Designing a minibinder for a LytTR-type domain

The target is an HTH LytTR-type domain-containing protein from Bacteroidales.

Target sequence: MPRLCINSRDELIIIDLEKVAYLRAQGNYTEVMYIEGQSLLLTLGLSRLETMIRDSMPKDRPGIFARMGRSLIINQRYLTRISVLNQKLTLSDRGKNAYSLSVPKDLLKGYKKAIAQAFASSAK

Starting minibinder: RVYVPVKVSVSNPKSAFGKELLKRAEELVKSFPDLSPAEAYEKAEELRKEFSEKLKEINSKKSPDDSYVVFFAFRDEKGEFQVLTLSIDVDQ

Backbone model:
């Protein structure tokens, strides 16, 4: 189970990455939203966290977290819907928890295209 | 190890920079079936670093909202859908 360890001057924070729904930049800090609804605020930038997440994940699964522009990283295991028209994507545990996130249209178009093409390739 | 062939798209494919990035990403993806996931990731990261440097060298007066994200889509060896994203930094 991949864990992210954030060791700072005054505290140690351990994050179970498989339970994270998304990370979102919020001013000078990053909000980590757990799929079950709890959140955590970190004084690290999103790009630094992206690198730390990448380094903590198994090399054979580098695509679990996806950067959606400057302000958002999502956990793709929870992706259930993309709406280009509404400029939203939905992360859900397919139970009681769901999150609708705003994403720029051009990013969603590219993301949706990549997913659709991957499913078409797997038809072999 | 061989992956299912990777498909690629770019979030801003119409600019000269985006067109070249897409061309290079499409060339790279042709090699992915011959690579392990770790090797494919390393090659993708090399591309990201190269284009981040190129972006710094072009006229940087473009809007900071201009975003270049490359999407590599594949199925892993368990058959699960994966998308690797490479975010190209846009500096002011």
């Amino acid at each position: 189970m991949p864990r992210l360890c954030i060791n700072s001057r005054d505290e140690l924070i351990i994050i179970d990455l498989e339970k994270v729904a998304y990370l979102r930049a919020q001013g000078n800090y990053t909000e980590v939203m757990y799929i079950e609804g709890q959140s955590l605020l970190l004084t690290l930038g999103l790009s630094r966290l992206e690198t730390m997440i990448r380094d903590s994940m198994p090399k054979d699964r580098p695509g679990i977290f996806a950067r959606m522009g400057r302000s958002l990283i999502i956990n793709q295991r929870y992706l259930t819907r993309i709406s280009v028209l509404n400029q939203k994507l939905t992360l859900s545990d397919r139970g009681k928890n769901a999150y609708s996130l705003s994403v720029p249209k051009d990013l969603l178009k590219g993301y949706k295209k990549a997913i659709a093409q991957a499913f078409a390739s797997s038809a072999k | 190890r061989v992956y299912v062939p990777v498909k690629v798209s770019v979030s801003n494919p119409k600019s000269a920079f985006g067109k070249e990035l897409l061309k290079r990403a499409e060339e790279l993806v042709k090699s992915f079936p011959d690579l392990s996931p770790a090797e494919a990731y390393e090659k993708a990261e090399e591309l990201r670093k190269e284009f981040s440097e190129k972006l710094k060298e072009i006229n940087s007066k473009k809007s900071p909202d201009d975003s270049y994200v490359v999407f590599f889509a594949f199925r892993d060896e368990k058959g699960e859908f994966q998308v690797l994203t490479l975010s190209i930094d846009v500096d002011q």

All structures here, and all verdicts on binding, are computed rather than measured.

1. Q: The binder's Pro5 grazes the target's Ser121, and its Leu84 rests on the target's Pro62. Does binding get worse or better with Pro5Tyr and Leu84Lys? A: Far worse, the prediction says, so the starting design remains the parent. The variant has no reliable placement on the target, leaving no contacts to show which substitution is responsible.

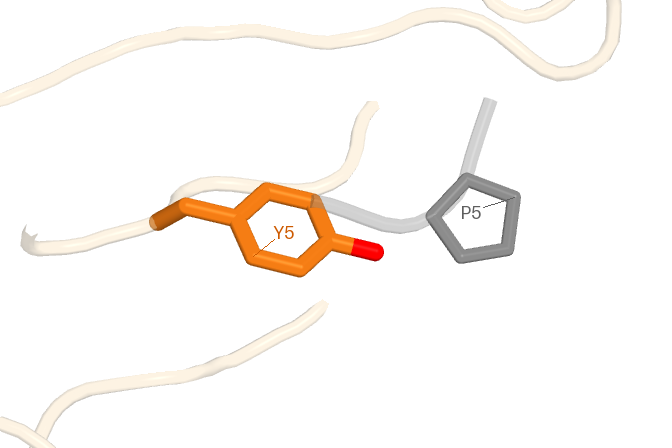
Pro5Tyr, with the old side chain gray and the new one orange; target residues, blue in the close-ups, are too distant to appear here. In every panel, a dashed line is a polar contact in that particular model; the text counts only contacts that most of the models share.

2. Q: Thr85, in the binder's third strand, touches the target's Ala66 and hydrogen-bonds to its Arg67 backbone. In which direction does Thr85Trp push predicted binding? A: Sharply downward, and no convincing complex emerges. Tryptophan lacks threonine's hydroxyl and is probably too large to sit so near the target's main chain.

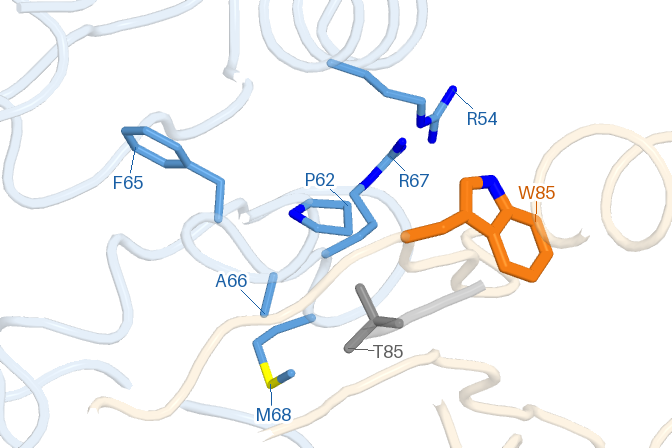
Thr85Trp overlaid on the parent's pose, near the target's Phe65, Ala66, Arg67 and Met68.

3. Q: The binder's Val4 meets the target's Ser121, while its Phe81 lies against the target's Ile115, Ala118 and Phe119. Do Val4His and Phe81Tyr make it stick better? A: No, predicted binding stays roughly where it was, and the parent is kept. His4 finds no lasting partner, but Tyr81 still covers the target's Ile115 and Phe119, suggesting that this hydrophobic patch accepts either ring.

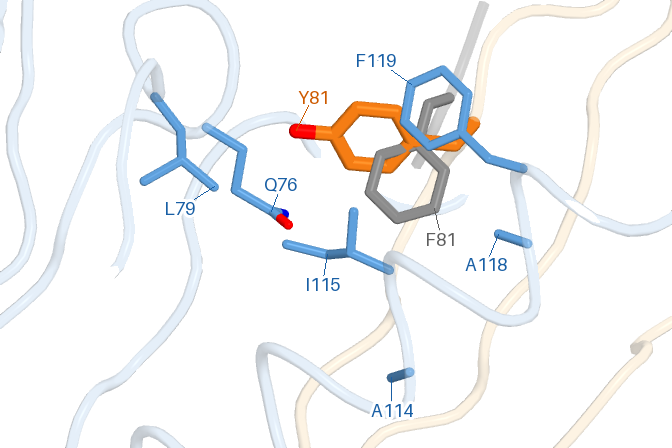
Phe81Tyr beside the target's Ile115, Ala118 and Phe119.

4. Q: The binder's Tyr3 has no consistent contact, and its Arg75 leans on the target's Phe119. Is binding worse or better with Tyr3Phe and Arg75Glu? A: Most likely neither, as modelled, so both are dropped. Phe3 stays unengaged, Glu75 skims the target's Ser122, and the binder's Leu84 leaves the target's Pro62. A positive charge at position 75 seems dispensable here.

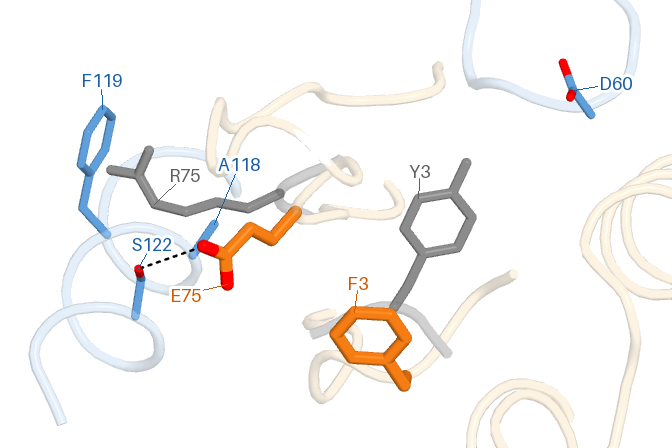
Arg75Glu and Tyr3Phe, with the target's Asp60, Ala118, Phe119 and Ser122.

5. Q: Ser9, in the binder's first strand, hydrogen-bonds to the target's Gly110 backbone, and Ser67, in a binder loop, brushes the target's Gly69 and Leu107. Which way do Ser9Thr and Ser67Phe push predicted binding? A: Upward, and this variant becomes the parent. Thr9 sits against Gly110, Phe67 spreads across the target's Arg67, Gly69 and Arg70, and the binder's Ser87 gains a hydrogen bond to the target's Glu50. A ring plausibly suits the space over a glycine between two arginines, though neither substitution is tested alone.

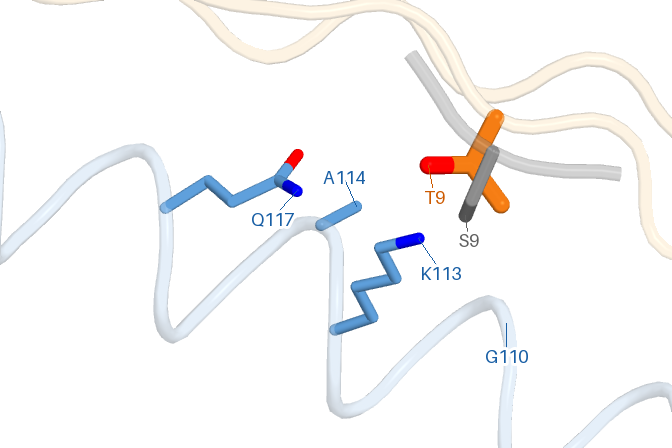
Ser9Thr beside the target's Gly110, Lys113, Ala114 and Gln117.

6. Q: The binder's Arg48 lies near another positive charge, the target's Arg54, and its Leu84 now only grazes the target's Pro62. Do Arg48Tyr and Leu84Phe tighten binding? A: No, they are predicted to weaken it. Tyr48 just reaches Arg54, Phe84 settles on Pro62, and the binder's Asp91 forms a salt bridge with the target's Arg70. The binder's Pro37 loses the target's Asp60, but such mostly favorable changes do not readily explain the decline.

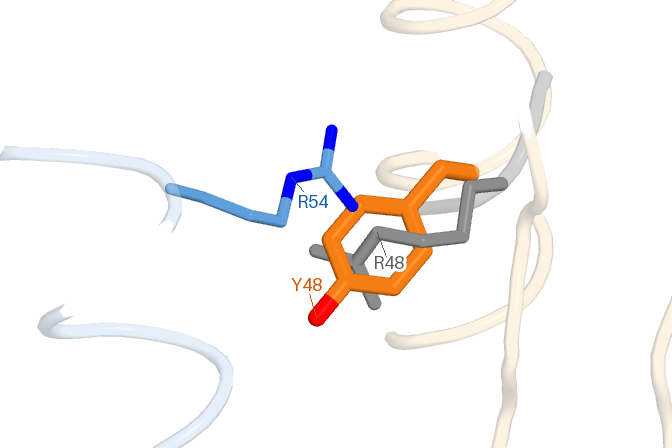
Arg48Tyr next to the target's Arg54.

7. Q: Tyr41, on the binder's second helix, lies along the target's loop from Lys59 to Pro62, and Ala73, in its second strand, faces the target's Ala114. Do Tyr41Glu and Ala73Leu make binding worse or better? A: Worse, by prediction, with no dependable bound arrangement. Glutamate may be repelled by the target's Asp60, or leucine may crowd the target's helix.

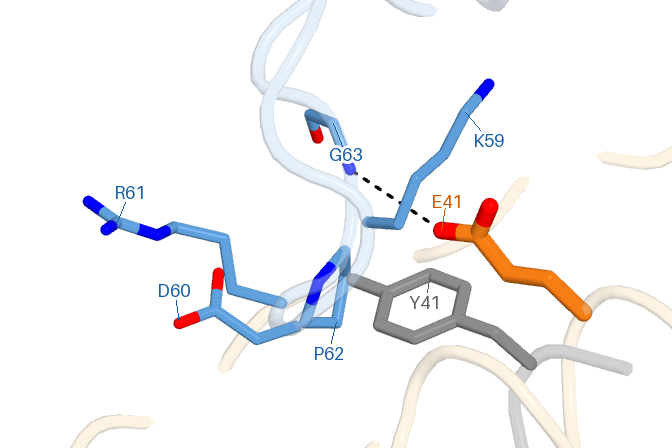
Tyr41Glu with the target's loop from Lys59 to Gly63.

8. Q: The binder's Ser63 and Val83 make backbone hydrogen bonds to the target's Arg70 and Gln76, respectively, and the valine also touches the target's Tyr111. Where do Ser63Trp and Val83Phe send predicted binding? A: Downward, and the binder's position becomes uncertain. Both add bulk where the chains approach closely, so either could be prying them apart.

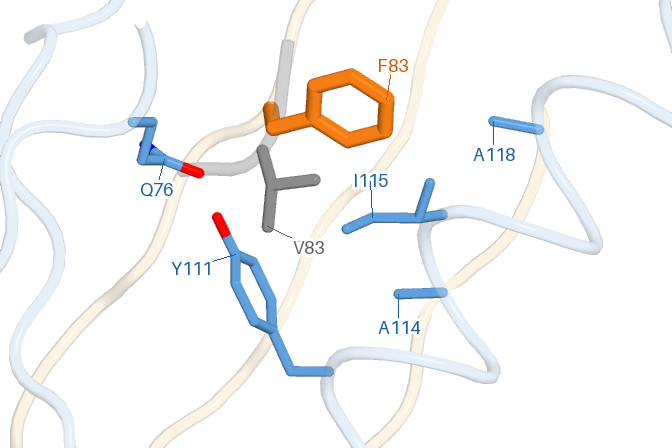
Val83Phe among the target's Gln76, Tyr111, Ala114 and Ile115.

9. Q: In the current parent, Tyr3 rests on the target's Arg61 and Pro62, and Leu84 just reaches that proline. Do Tyr3Phe and Leu84Ser help the binder stick? A: Yes, predicted binding improves, and both are carried forward. Phe3 keeps the same partners, while Ser84 skims the target's Pro62 and Gly63. The binder's Tyr41 gains a hydrogen bond to the target's Arg54 and its Phe71 gains contact with the target's Leu107. Its Arg48 no longer sits near Arg54, although its Ser87 loses the bond to the target's Glu50. A smaller residue at 84 may let the binder settle differently, but the credit belongs to the pair.

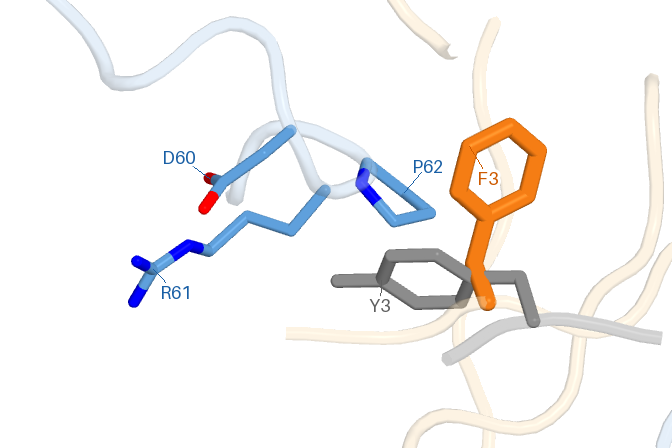
Tyr3Phe beside the target's Asp60, Arg61 and Pro62.

10. Q: The binder's Ala40 has no regular target partner, and its Asp66 makes a backbone hydrogen bond to the target's Arg70. Does binding get worse or better with Ala40Val and Asp66Ile? A: Neither, as far as the prediction shows, and the parent stands. Val40 remains out of contact and Ile66 keeps the bond, presumably because it needs no particular side chain. Gains elsewhere may offset lost contacts with the target's Arg54.

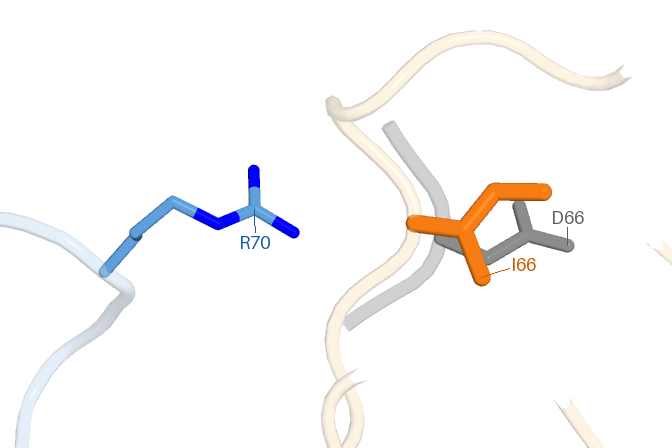
Asp66Ile next to the target's Arg70.

11. Q: The binder's Tyr41 hydrogen-bonds to the target's Arg54, and its Phe67 covers the target's Arg67, Gly69 and Arg70. In which direction do Tyr41Phe and Phe67Leu move predicted binding? A: Downward. Phe41, lacking the hydroxyl, lies on the target's Asp60, Arg61 and Pro62 instead, and Leu67 retains only Gly69. Either the missing hydrogen bond or the reduced coverage could account for the loss.

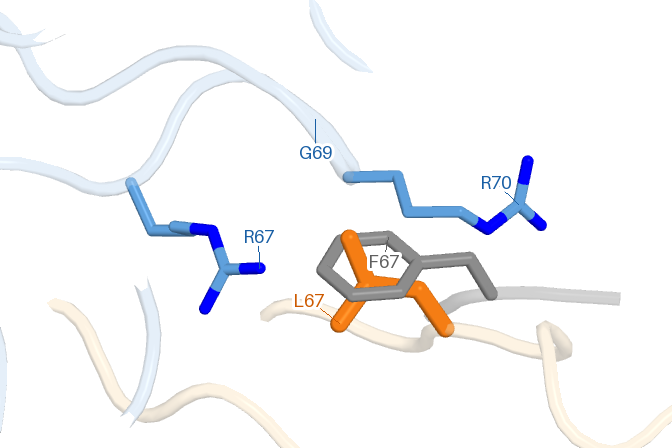
Phe67Leu with the target's Arg67, Gly69 and Arg70.

12. Q: The binder's Pro5 now has no stable contact, and its Arg75 touches the target's Ser121. Do Pro5Leu and Arg75Leu give a better grip? A: No, predicted binding is far worse, with no trustworthy pose. Both variants that replace Pro5 fare very badly, whereas step 4 tolerates losing Arg75. The proline may therefore help shape the first strand, though it is never changed alone.

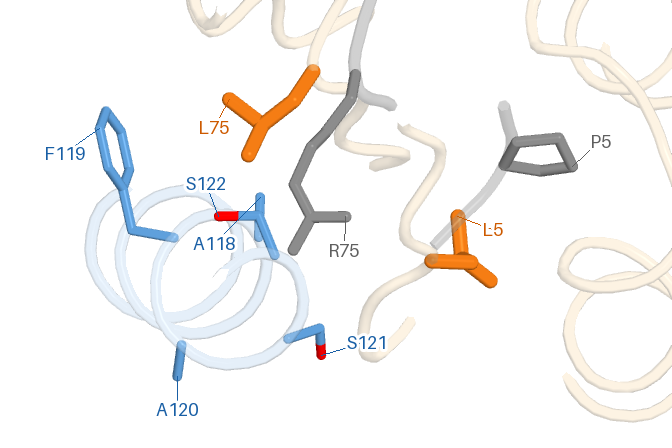
Arg75Leu and Pro5Leu, with the target's Ala118 through Ser122.

13. Q: The binder's Ser11 touches the target's Leu107, and its Ala73 nestles against the target's Ala114 and Ala118. Is binding worse or better with Ser11Lys and Ala73Gln? A: Far worse, as computed. Lys11 loses contact, and although Gln73 hydrogen-bonds to the target's Gln117 and Ala114 backbone, the binder shifts and its Tyr41 leaves the target's Arg54. Together with step 7, this suggests little room at position 73.

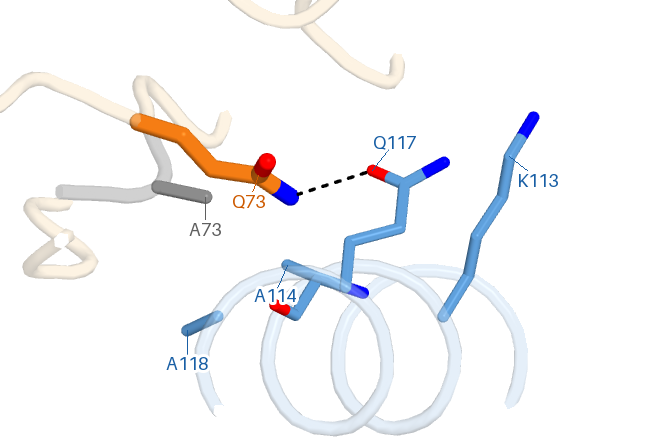
Ala73Gln against the target's Lys113, Ala114, Gln117 and Ala118.

14. Q: The binder's Val6 brushes the target's Gln117 and Ser121, and its Pro37 sits on the target's Asp60. Which way do Val6Ala and Pro37Ser push predicted binding? A: Downward. Ala6 falls out of reach, Ser37 only skims the target's Lys59 and Asp60, and the binder's Pro64 loses a backbone hydrogen bond to the target's Arg70. Trimming these side chains probably costs packing, and replacing proline may also loosen the second helix.

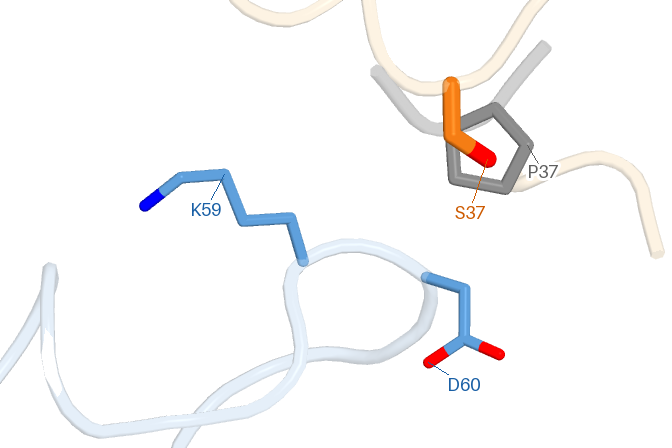
Pro37Ser near the target's Lys59 and Asp60.

15. Q: The binder's Lys7 lies against the target's Gln117, and its Phe74 against the target's Pro62. Do Lys7Ile and Phe74Met make it stick better? A: No, binding is expected to worsen. Both keep their partners and Ile7 adds the target's Ala114, but the binder's Tyr41 loses its hydrogen bond to the target's Arg54, which again lies near the binder's Arg48. The cost may thus arise away from the substitutions.

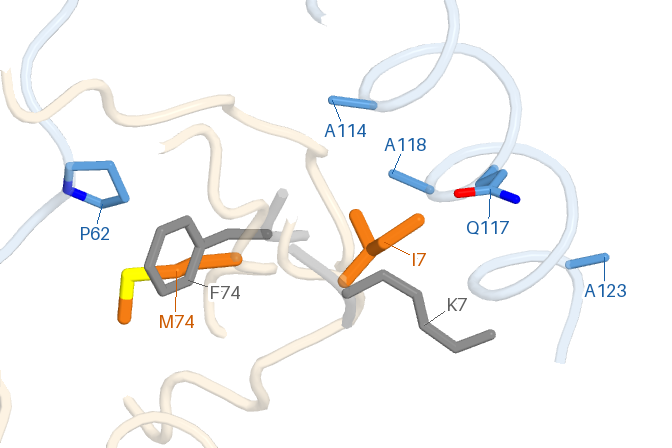
Lys7Ile and Phe74Met, with the target's Pro62, Ala114 and Gln117.

16. Q: The binder's Pro37 meets the target's Asp60, while its Val83 fits against the target's Tyr111 and Ala114 and makes a backbone hydrogen bond to the target's Gln76. Do Pro37Val and Val83Tyr leave binding worse or better? A: Far worse, by prediction, and no credible complex forms. As in step 8, a ring at 83 may be too large, though losing Pro37 could also contribute.

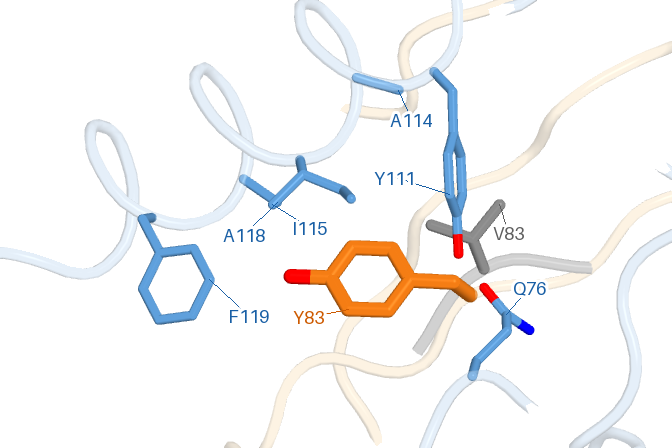
Val83Tyr among the target's Gln76, Tyr111, Ala114 and Ile115.

17. Q: The binder's Lys7 touches the target's Gln117, and its Phe71 sits among the target's Met68, Leu107, Gly110, Tyr111 and Ala114. Where do Lys7Ile and Phe71Leu take predicted binding? A: Downward. Ile7 again adds Ala114, but Leu71 holds only Leu107 and Tyr111, and the binder shifts, trading contacts elsewhere. Leucine probably underfills this hydrophobic site, although Lys7Ile, also present in step 15, may share the blame.

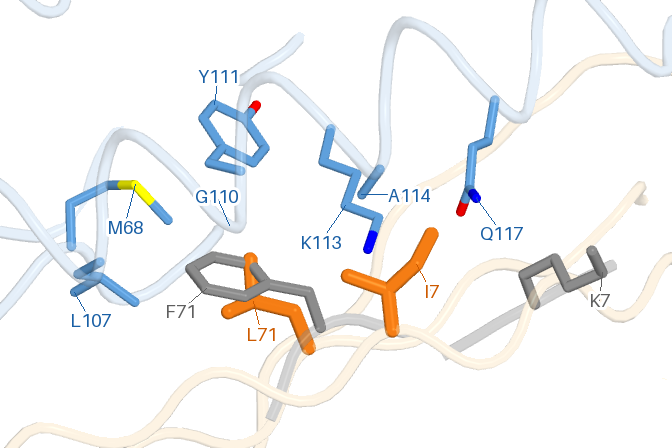
Phe71Leu and Lys7Ile, with the target's Met68, Leu107, Tyr111, Ala114 and Gln117.

18. Q: The binder's Thr9 hydrogen-bonds to the target's Gly110 backbone and touches the target's Lys113, while its Asp66 makes a backbone hydrogen bond to the target's Arg70. Do Thr9Ala and Asp66Glu strengthen binding? A: No, modelled binding weakens. Glu66 preserves its bond, but Ala9 has no hydroxyl and merely grazes the target's Gly110 and Ala114, making it the likelier cause.

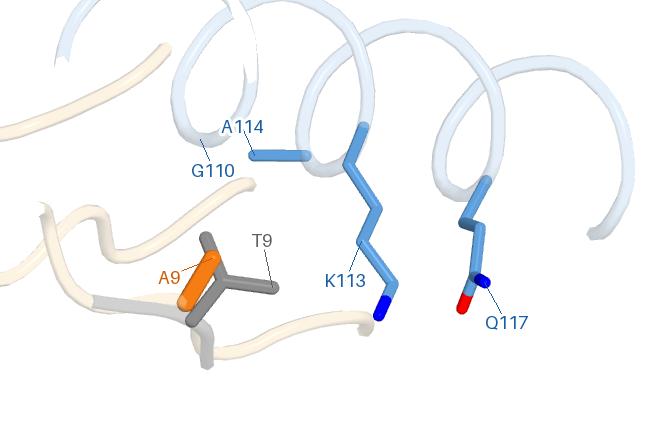
Thr9Ala beside the target's Gly110, Lys113 and Ala114.

19. Q: Lys7, in the binder's first strand, still rests on the target's Gln117. In which direction does Lys7Gly push predicted binding? A: Upward, and the substitution is kept. Gly7 hardly meets Gln117, but the binder's Val8 gains a backbone hydrogen bond to it, and the binder's Val6 reaches the target's Ala118. Removing the side chain seems to let the strand approach the target's helix. That apparently outweighs losing the salt bridge from the binder's Glu45 to the target's Arg54 and the backbone bond from its Pro64 to the target's Arg70.

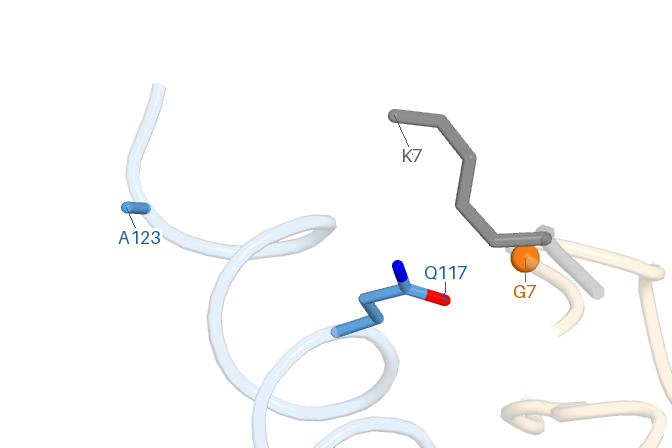
Lys7Gly with the target's Gln117 and Ala123.

The best design is the one from step 19. It carries Tyr3Phe, Lys7Gly, Ser9Thr, Ser67Phe and Leu84Ser, and is predicted to bind far better than the start, through a confidently modelled interface.

Final sequence: RVFVPVGVTVSNPKSAFGKELLKRAEELVKSFPDLSPAEAYEKAEELRKEFSEKLKEINSKKSPDDFYVVFFAFRDEKGEFQVSTLSIDVDQ

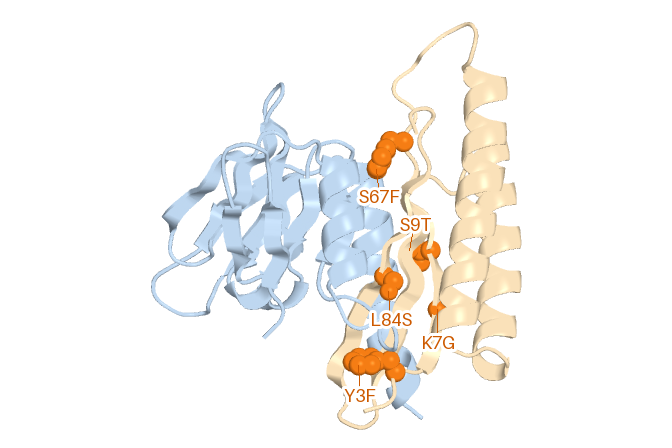
The final complex, with the target pale blue, the binder pale orange and the side chains that differ from the start as orange spheres.

Against the target's helix from Leu107 to Ser122, the predictions favor binder strands that fit closely. On the binder, that means aromatic rings at 71 and 81 for the hydrophobic patches, compact alanine at 73 and valine at 83, and glycine at 7, the only improvement shown in isolation. Threonines at 9 and 85 supply small hydroxyl-bearing side chains for the target's backbone at Gly110 and Arg67.

Around this core, they favor phenylalanine at binder position 67 across the target's Arg67 to Arg70, tyrosine at 41 for the target's Arg54, and phenylalanines at 3 and 74 on the target's Pro62, with a small serine at 84. They argue against added bulk at binder positions 73, 83, 84 and 85, against swapping the rings at 67 and 71 for leucine, and against replacing the prolines at 5 and 37. Apart from the one at position 85, these warnings rest on paired substitutions and remain inferences.